Biochemist: A helical tryptophan stands out at this site, near strands carrying arginines. The target is a TonB C-terminal domain-containing protein from Nitrobacteraceae, and the binder is a 67-residue minibinder.

Target: MLSAAPVRAEEFRAADQAPPSWGRFARLVKDRFEERVAADDAVANRFRAWVAGQSGKENGPPPSLVVRAWLNPDGTVEKVGFAALADAHATEDLRTILTRGNIGEAPPPDMLQPLNLRFSLNPGK

Starting binder: QSSGGLGHIEQAFSRLPNLSDEEVQAFANRLEKARKAGKRAEFEAAAKEALKKDPNAKQLIELYSFQ

Structure prediction before any mutation:
Amino acid sequence: MLSAAPVRAEEFRAADQAPPSWGRFARLVKDRFEERVAADDAVANRFRAWVAGQSGKENGPPPSLVVRAWLNPDGTVEKVGFAALADAHATEDLRTILTRGNIGEAPPPDMLQPLNLRFSLNPGK
Amino acid sequence: QSSGGLGHIEQAFSRLPNLSDEEVQAFANRLEKARKAGKRAEFEAAAKEALKKDPNAKQLIELYSFQ
Repeated sequence: MLSAAPVRAEEFRAADQAPPSWGRFARLVKDRFEERVAADDAVANRFRAWVAGQSGKENGPPPSLVVRAWLNPDGTVEKVGFAALADAHATEDLRTILTRGNIGEAPPPDMLQPLNLRFSLNPGK
Repeated sequence: QSSGGLGHIEQAFSRLPNLSDEEVQAFANRLEKARKAGKRAEFEAAAKEALKKDPNAKQLIELYSFQ
């Protein structure tokens, strides 16, 4: 079979090549994740304390983290994928935080998943 | 209050079927470390390895590109 197309990243679309609805949804997911990390509950408080106390240290958070997020049609987060942090409790806490709750909107039905998000884990500002 | 939570975000819509979460983060760590140290040759070597494993890693590499 002769194809004019190279190995296609049909499983890939840059944000600037995506329908605006995909970008809007991604920003909504980002907002919800940030709200959950900032929430005043035991899990989120513990995670933020770990980031603040360990940033810049050899066992601290990486400067940035790639999170892969799968979203359900009902607006819940099916799962997230990211490499374990050096602290197992921080890893579990972050997984709990990011998979809890509803985004508040269904993902666009044609959106490629997972949504890949790069987060900067900011030490102390 | 401390601002030690999640920072800004960049996004891409891709599957990385040949990379595990650990591999994605390992390449990300190598790219970021090389970029911060100004070691372009090391950055390019890591990028090449990621692309060999998964051609879709192109956008992941872009997230960590030199600025």

Structural biologist: All structures and binding effects here are computed, with none measured. Each mutant is compared with the best design so far, the template.

Biochemist: What does D21S do in the binder's first helix?

Structural biologist: The starting binder has no reliable placement on the target, so Asp21 has no known partner. The mutation is predicted to be tolerated, but removing the charge leaves the placement unsettled.

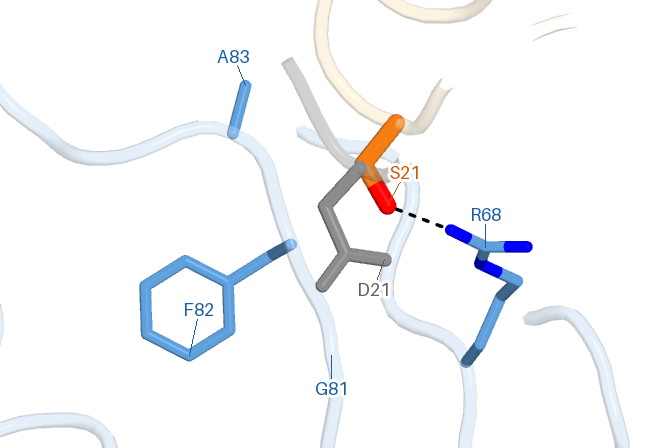
D21S near target Arg68 and Phe82, with the old side chain gray, the new one orange and target residues blue. In every panel, a dashed line is a polar contact in that particular model; a bond that most other predictions lack is treated as absent in the text.

Biochemist: And R15L, in a loop?

Structural biologist: Binder Arg15 has no dependable contacts either. Predicted binding is about the same with hydrophobic leucine, and the binder still finds no clear position.

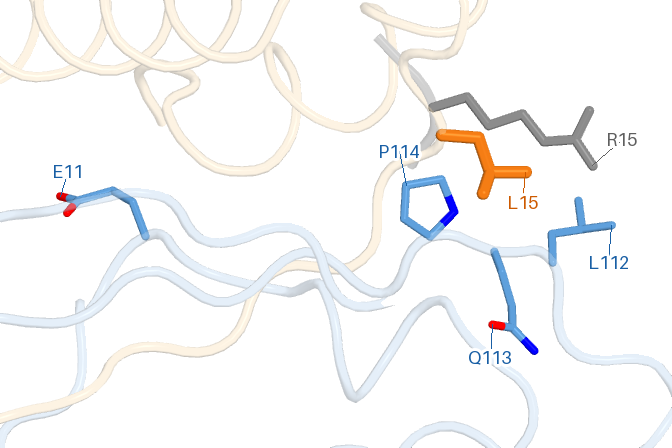
R15L with target Glu11, Gln113 and Pro114.

Biochemist: What about L63I/Y64H, in the third helix?

Structural biologist: Neither original residue has an established partner. Branching one side chain differently and shrinking the other's ring is expected to neither help nor hurt, and the docking remains uncertain.

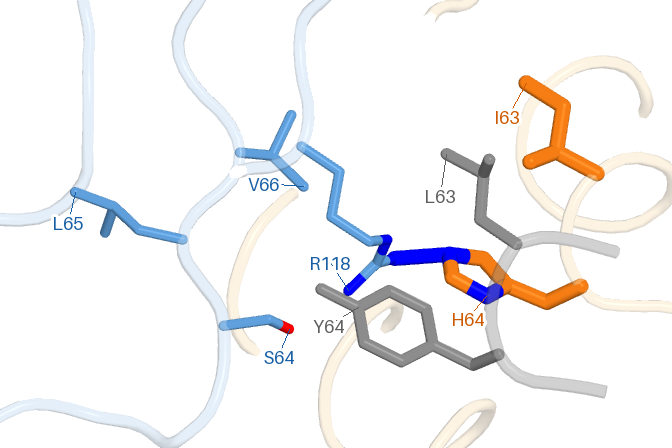
L63I/Y64H with target Ser64, Val66 and Arg118.

Biochemist: R15E/E22Q reverses a loop charge and removes a helix charge. Does that matter?

Structural biologist: I cannot assign contacts to binder Arg15 or Glu22. The pair is predicted to be tolerated, with no convincing interface emerging.

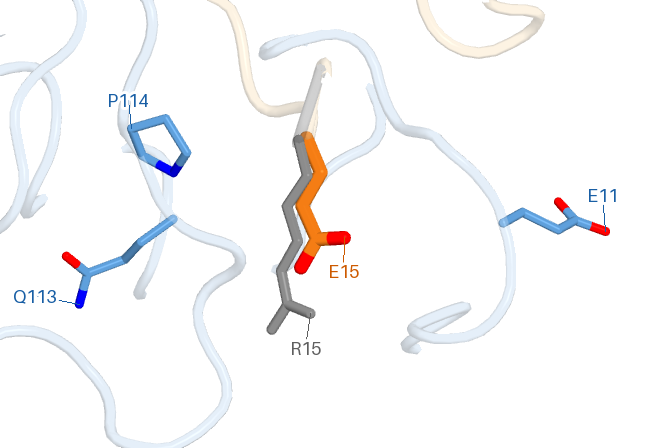
R15E with target Glu11, Gln113 and Pro114.

Biochemist: How about two loop serines, G5S/I9S?

Structural biologist: What binder Gly5 and Ile9 touch is unresolved. Predicted binding is essentially unchanged, and the added hydroxyls find no trustworthy partners.

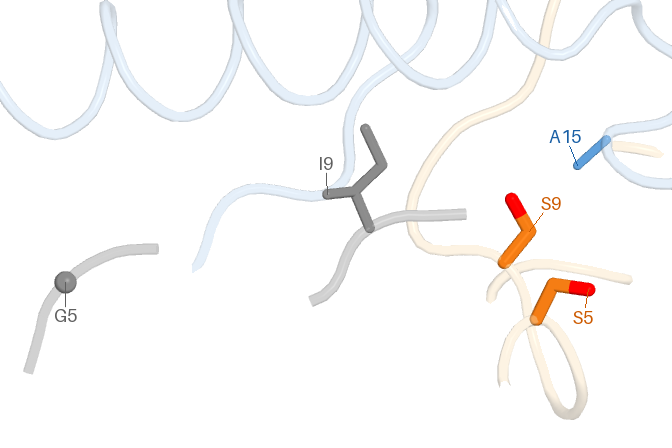
G5S/I9S near target Ala15, with the old binder superposed on the new pose.

Biochemist: And L19V/E22M?

Structural biologist: Binder Leu19, in a loop, and Glu22, in the helix after it, lack defined contacts. A smaller hydrophobe and an uncharged methionine are predicted to be tolerated, without settling the binder anywhere.

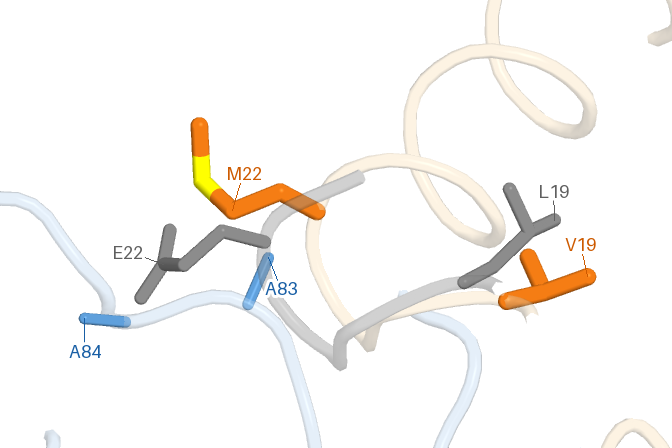
L19V/E22M with target Ala83 and Ala84.

Biochemist: What if two glutamines become hydrophobic, in Q1L/Q25M?

Structural biologist: They sit at the binder's tip and in its first helix, without known partners. This mutant is expected to be a weaker binder. Neither version docks convincingly, so contacts cannot say why.

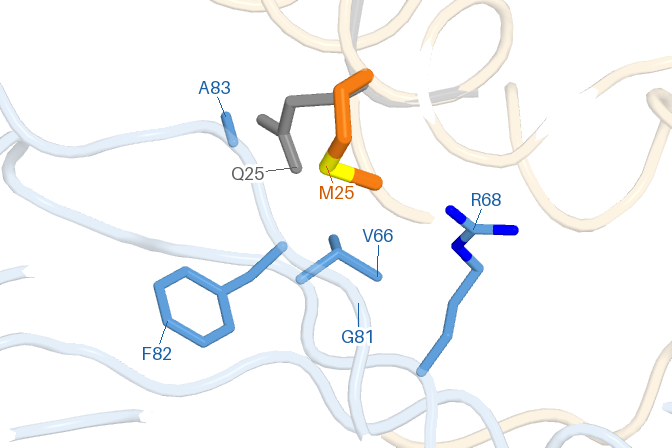
Q25M near target Val66, Phe82 and Ala83, with the old binder superposed on the new pose.

Biochemist: What does trimming a loop residue with I9A do?

Structural biologist: Binder Ile9 still has no assignable contact. Predicted binding stays level and the placement stays doubtful, so the template remains the starting sequence.

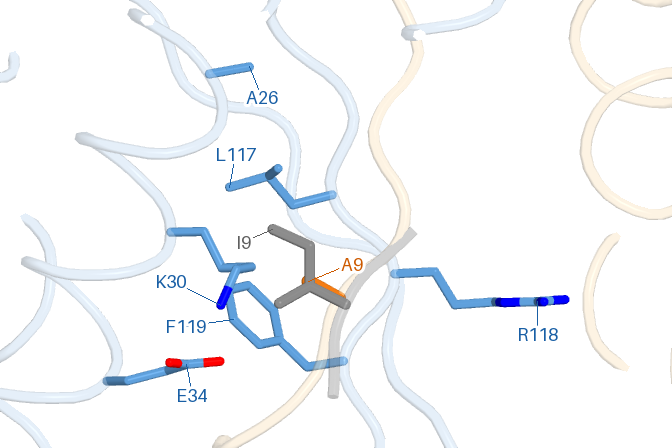
I9A with target Lys30, Arg118 and Phe119.

Biochemist: And E10D/A12S, in the same loop?

Structural biologist: Binder Glu10 and Ala12 have no settled partners. Predicted binding is stronger, and this becomes the template, now with a credible pose. Asp10 packs against target Arg118, forming a salt bridge and a backbone-to-backbone hydrogen bond, while Ser12 pairs its backbone with target Asn116. The loop seems to align along the target's strand, with the acid offsetting the arginine's charge. I cannot divide the credit between the mutations.

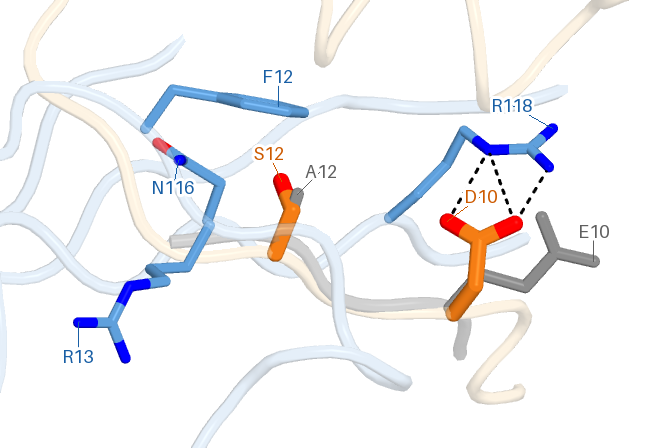
E10D/A12S with target Asn116 and Arg118.

Biochemist: What happens with Q59G, in the third helix?

Structural biologist: Binder Gln59 rests against target Phe12. The mutation is expected to help and is carried forward. Gly59 only grazes that ring, but binder Arg15 now packs against target Glu11, and binder Glu62 hydrogen-bonds to the backbone of target Ala15. Hydrogen bonds from binder Ser14 and Tyr64 disappear, and binder Arg35 approaches the like-charged target Arg118. Glycine usually destabilizes helices, but here the freed space may let its neighbors settle better.

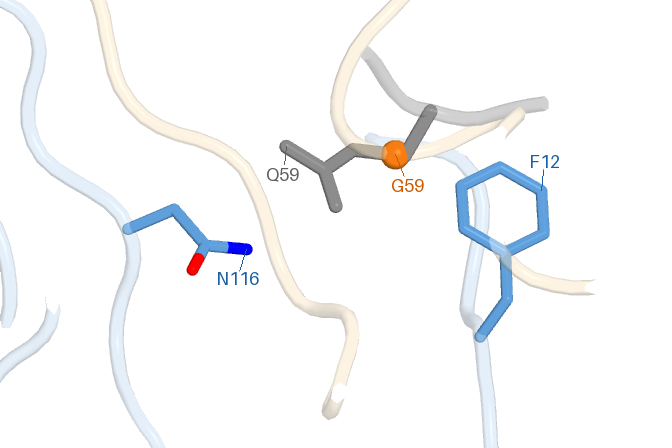
Q59G with target Phe12 and Asn116.

Biochemist: And next door, K58R?

Structural biologist: Binder Lys58 also leans on target Phe12. The swap is predicted to be tolerated, and the template stays. Arginine keeps that contact, so either long, positive side chain seems to serve.

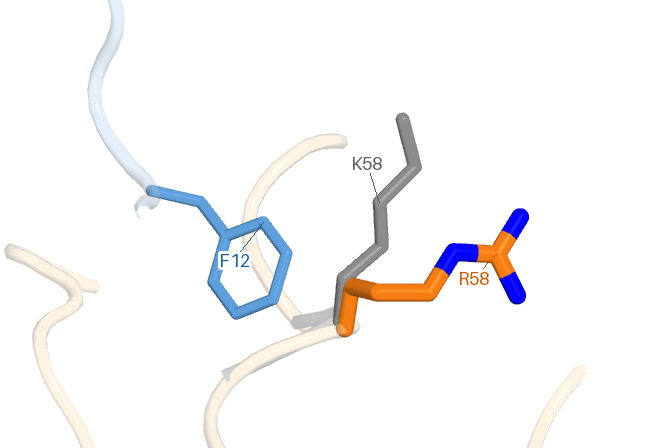
K58R with target Phe12.

Biochemist: How does I9A/S12E fare?

Structural biologist: Binder Ile9 pairs its backbone with target Arg118 and packs against target residues 118 to 120. Binder Ser12 bonds to target Asn116 through both backbone and side chain. Predicted binding is much weaker. Ala9 loses the pairing and lies against target Lys30 and Phe119, while Glu12 keeps only the backbone bonds. Binder Gly5 and Gly7 lose hydrogen bonds too. The loop probably fits the strand less well, though either mutation could be responsible.

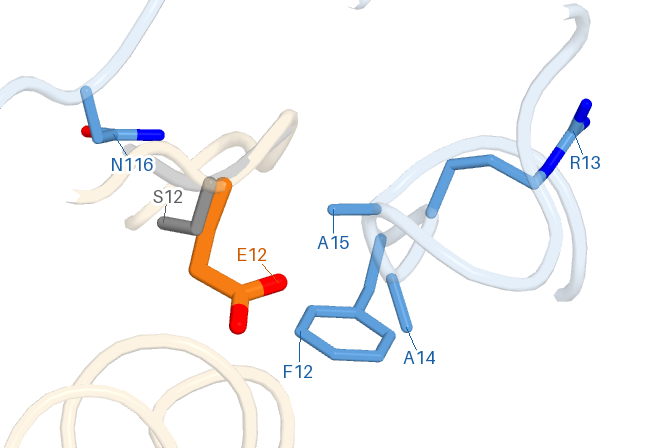
S12E with target Phe12, Arg13 and Asn116.

Biochemist: What about Q25R, in the first helix?

Structural biologist: Binder Gln25 hydrogen-bonds to the backbone of target Ser64 and Val66, and packs against target Leu65 and Ala83. Arginine is predicted to be highly damaging, and the reliable pose vanishes. Glutamine's amide can both donate and accept hydrogen bonds, which suits an exposed strand edge. Arginine is longer and only donates, so it probably cannot substitute.

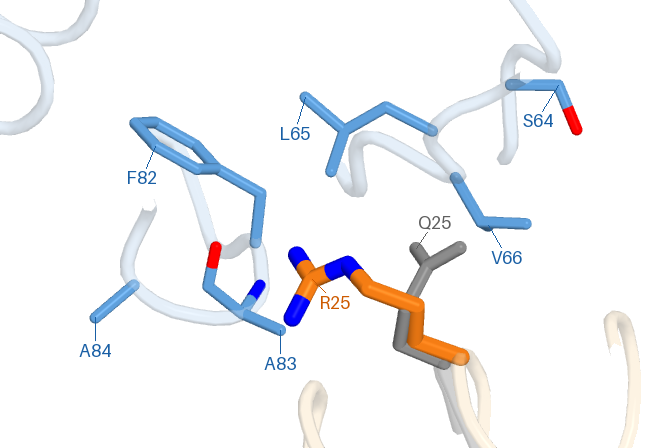
Q25R superposed on the template's pose, with target Ser64, Val66 and Ala83.

Biochemist: And D21S/Q25M on this template?

Structural biologist: Gln25 has those same contacts. Binder Asp21 forms a salt bridge with target Arg68, packs against target Gly81 and Phe82, and bonds to the latter's backbone. The pair is expected to hurt badly, and the docking again becomes uncertain. Serine lacks the charge and methionine lacks the amide, so either loss could matter. The earlier tolerance of D21S says little, because that binder had no defined interface to lose.

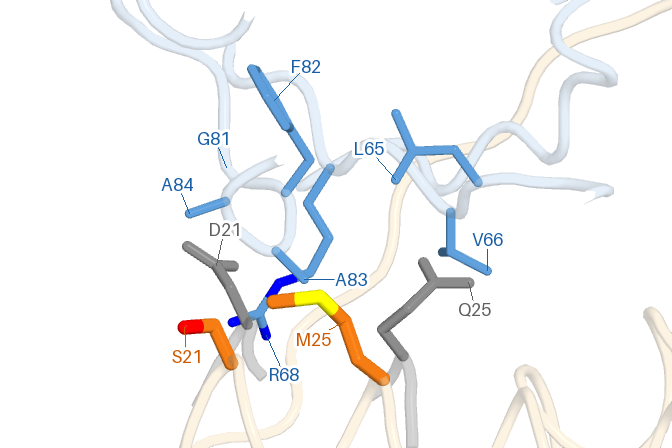
D21S/Q25M superposed on the template's pose, with target Val66, Arg68 and Phe82.

Biochemist: What do two rings in the loops do, with G7H/S20Y?

Structural biologist: Binder Gly7 makes backbone hydrogen bonds to target Ser120, and binder Ser20 just brushes target Arg68. This is expected to be a far weaker binder. His7 keeps the backbone pairing and meets target Asn122, while Tyr20 hardly engages. Binder Ser14 rearranges its bonds, and binder Leu16 and Glu62 lose theirs to target Arg68 and Ala15. The added bulk may displace the loop, but neither mutation is isolated.

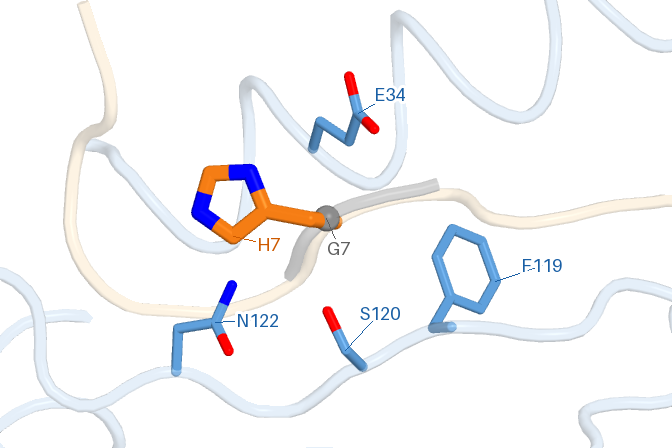
G7H with target Phe119, Ser120 and Asn122.

Biochemist: What about S14A/K58R?

Structural biologist: In the loop, binder Ser14 bonds to the backbone of target Glu11 and uses its own backbone to reach target Asn116. Binder Lys58 touches target Phe12. The combination is predicted to be advantageous and becomes the template. Ala14 keeps the Asn116 bond and joins Arg58 against Phe12, while binder Leu6 gains contact with target Glu34. Since K58R alone is neutral, S14A is the likelier cause, perhaps because a methyl suits the aromatic ring better than a hydroxyl does.

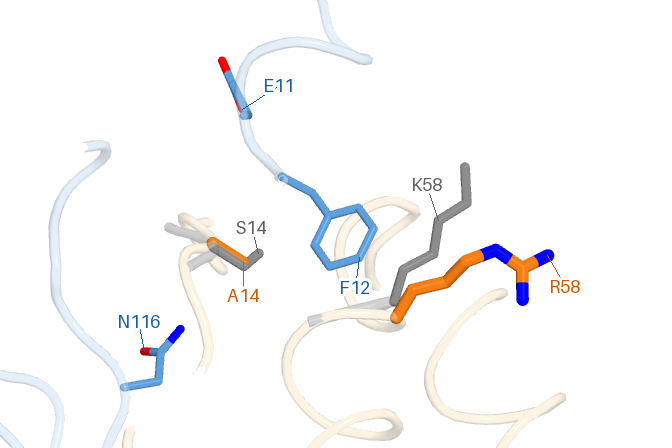
S14A/K58R with target Glu11, Phe12 and Asn116.

Biochemist: How does E32R/L63E turn out?

Structural biologist: Binder Glu32, in the first helix, bonds to target Ser64 and forms a salt bridge with target Arg118. Binder Leu63, in the third, packs against target Val66 and Arg118, with a backbone bond to the arginine. Predicted binding is weaker. Arg32 puts positive charge beside Arg118, and Glu63 holds no lasting contact. Repulsion and lost hydrophobic packing are both plausible causes, despite a few new contacts elsewhere.

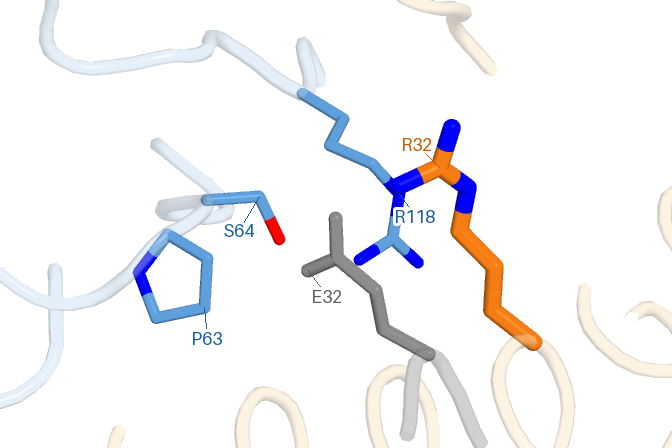
E32R with target Pro63, Ser64 and Arg118.

Biochemist: And L6K, near the binder's amino terminus?

Structural biologist: Binder Leu6 lies against target Phe33, Glu34, Val37 and Phe119, a mostly hydrophobic patch. The mutant is expected to be a stronger binder and takes over as template. Yet Lys6 has no persistent partner, and binder Gly5 and Gly7 lose their backbone pairing with target Asn122 and Ser120. Lysine is comfortable in solvent, but the contacts do not explain the gain.

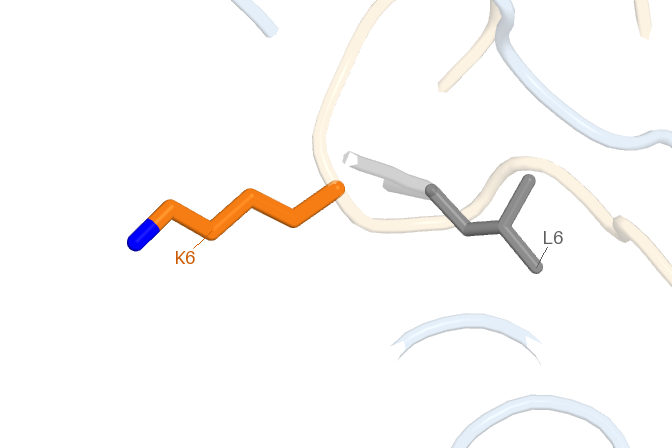
L6K, with the old binder superposed on the new pose and no target residue close enough to draw.

Biochemist: What does F13M/E62W do?

Structural biologist: Binder Phe13, in the loop, nestles among target Ala18, Trp22, Ala26, Met111, Leu112 and Leu115, and pairs its backbone with target Arg13. Binder Glu62, in the third helix, bonds to the backbone of target Ala15. The pair is predicted to be severely damaging. The pose shifts, Met13 retains only Ala18 and Trp22, and Trp62 lies against target Asp16. Binder Ser12 and Ala14 lose bonds to target Asn116. A flexible methionine probably fills the pocket less well than a ring, though the bulky tryptophan could also drive the shift.

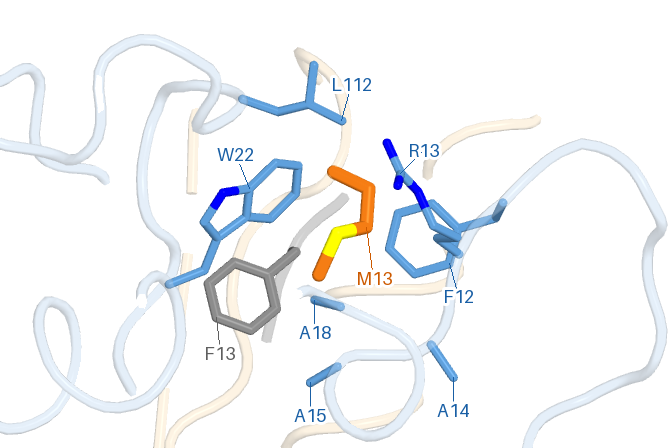
F13M with target Ala18, Trp22 and Leu112.

Biochemist: Which design comes out best, then?

Structural biologist: The one carrying L6K/E10D/A12S/S14A/K58R/Q59G. Its predicted binding is far stronger than the starting binder's, and its interface is confidently modelled.

Final binder: QSSGGKGHIDQSFARLPNLSDEEVQAFANRLEKARKAGKRAEFEAAAKEALKKDPNARGLIELYSFQ

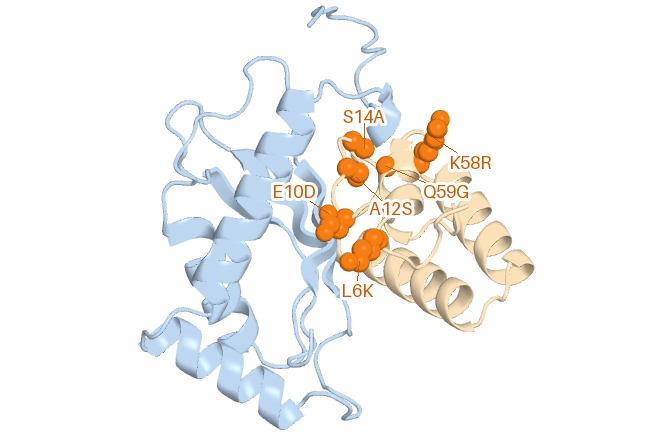
The final complex, with the target pale blue, the binder pale orange and the mutated side chains as orange spheres.

Biochemist: What does this target want from a binder?

Structural biologist: The predictions favor a loop paired with the target's strand at Asn116 and Arg118. That loop carries a short acid at binder position 10, which in the final model forms its salt bridge with target Lys30. It also has serine at 12, phenylalanine at 13 for the pocket by target Trp22, and alanine at 14 against target Phe12.

On the binder's first helix, they favor Asp21 facing target Arg68 and, most clearly, the Gln25 amide against the backbone of target Ser64 and Val66. Glycine is preferred over glutamine at binder position 59, and lysine over leucine at 6, while 58 accepts lysine or arginine.

The predictions argue against replacing binder Gln25. Less certainly, since these changes come in pairs, they disfavor shrinking binder Ile9 or Phe13, adding bulk at 7, 20 or 62, placing acids at 12 or 63, and putting positive charge at 32, beside target Arg118.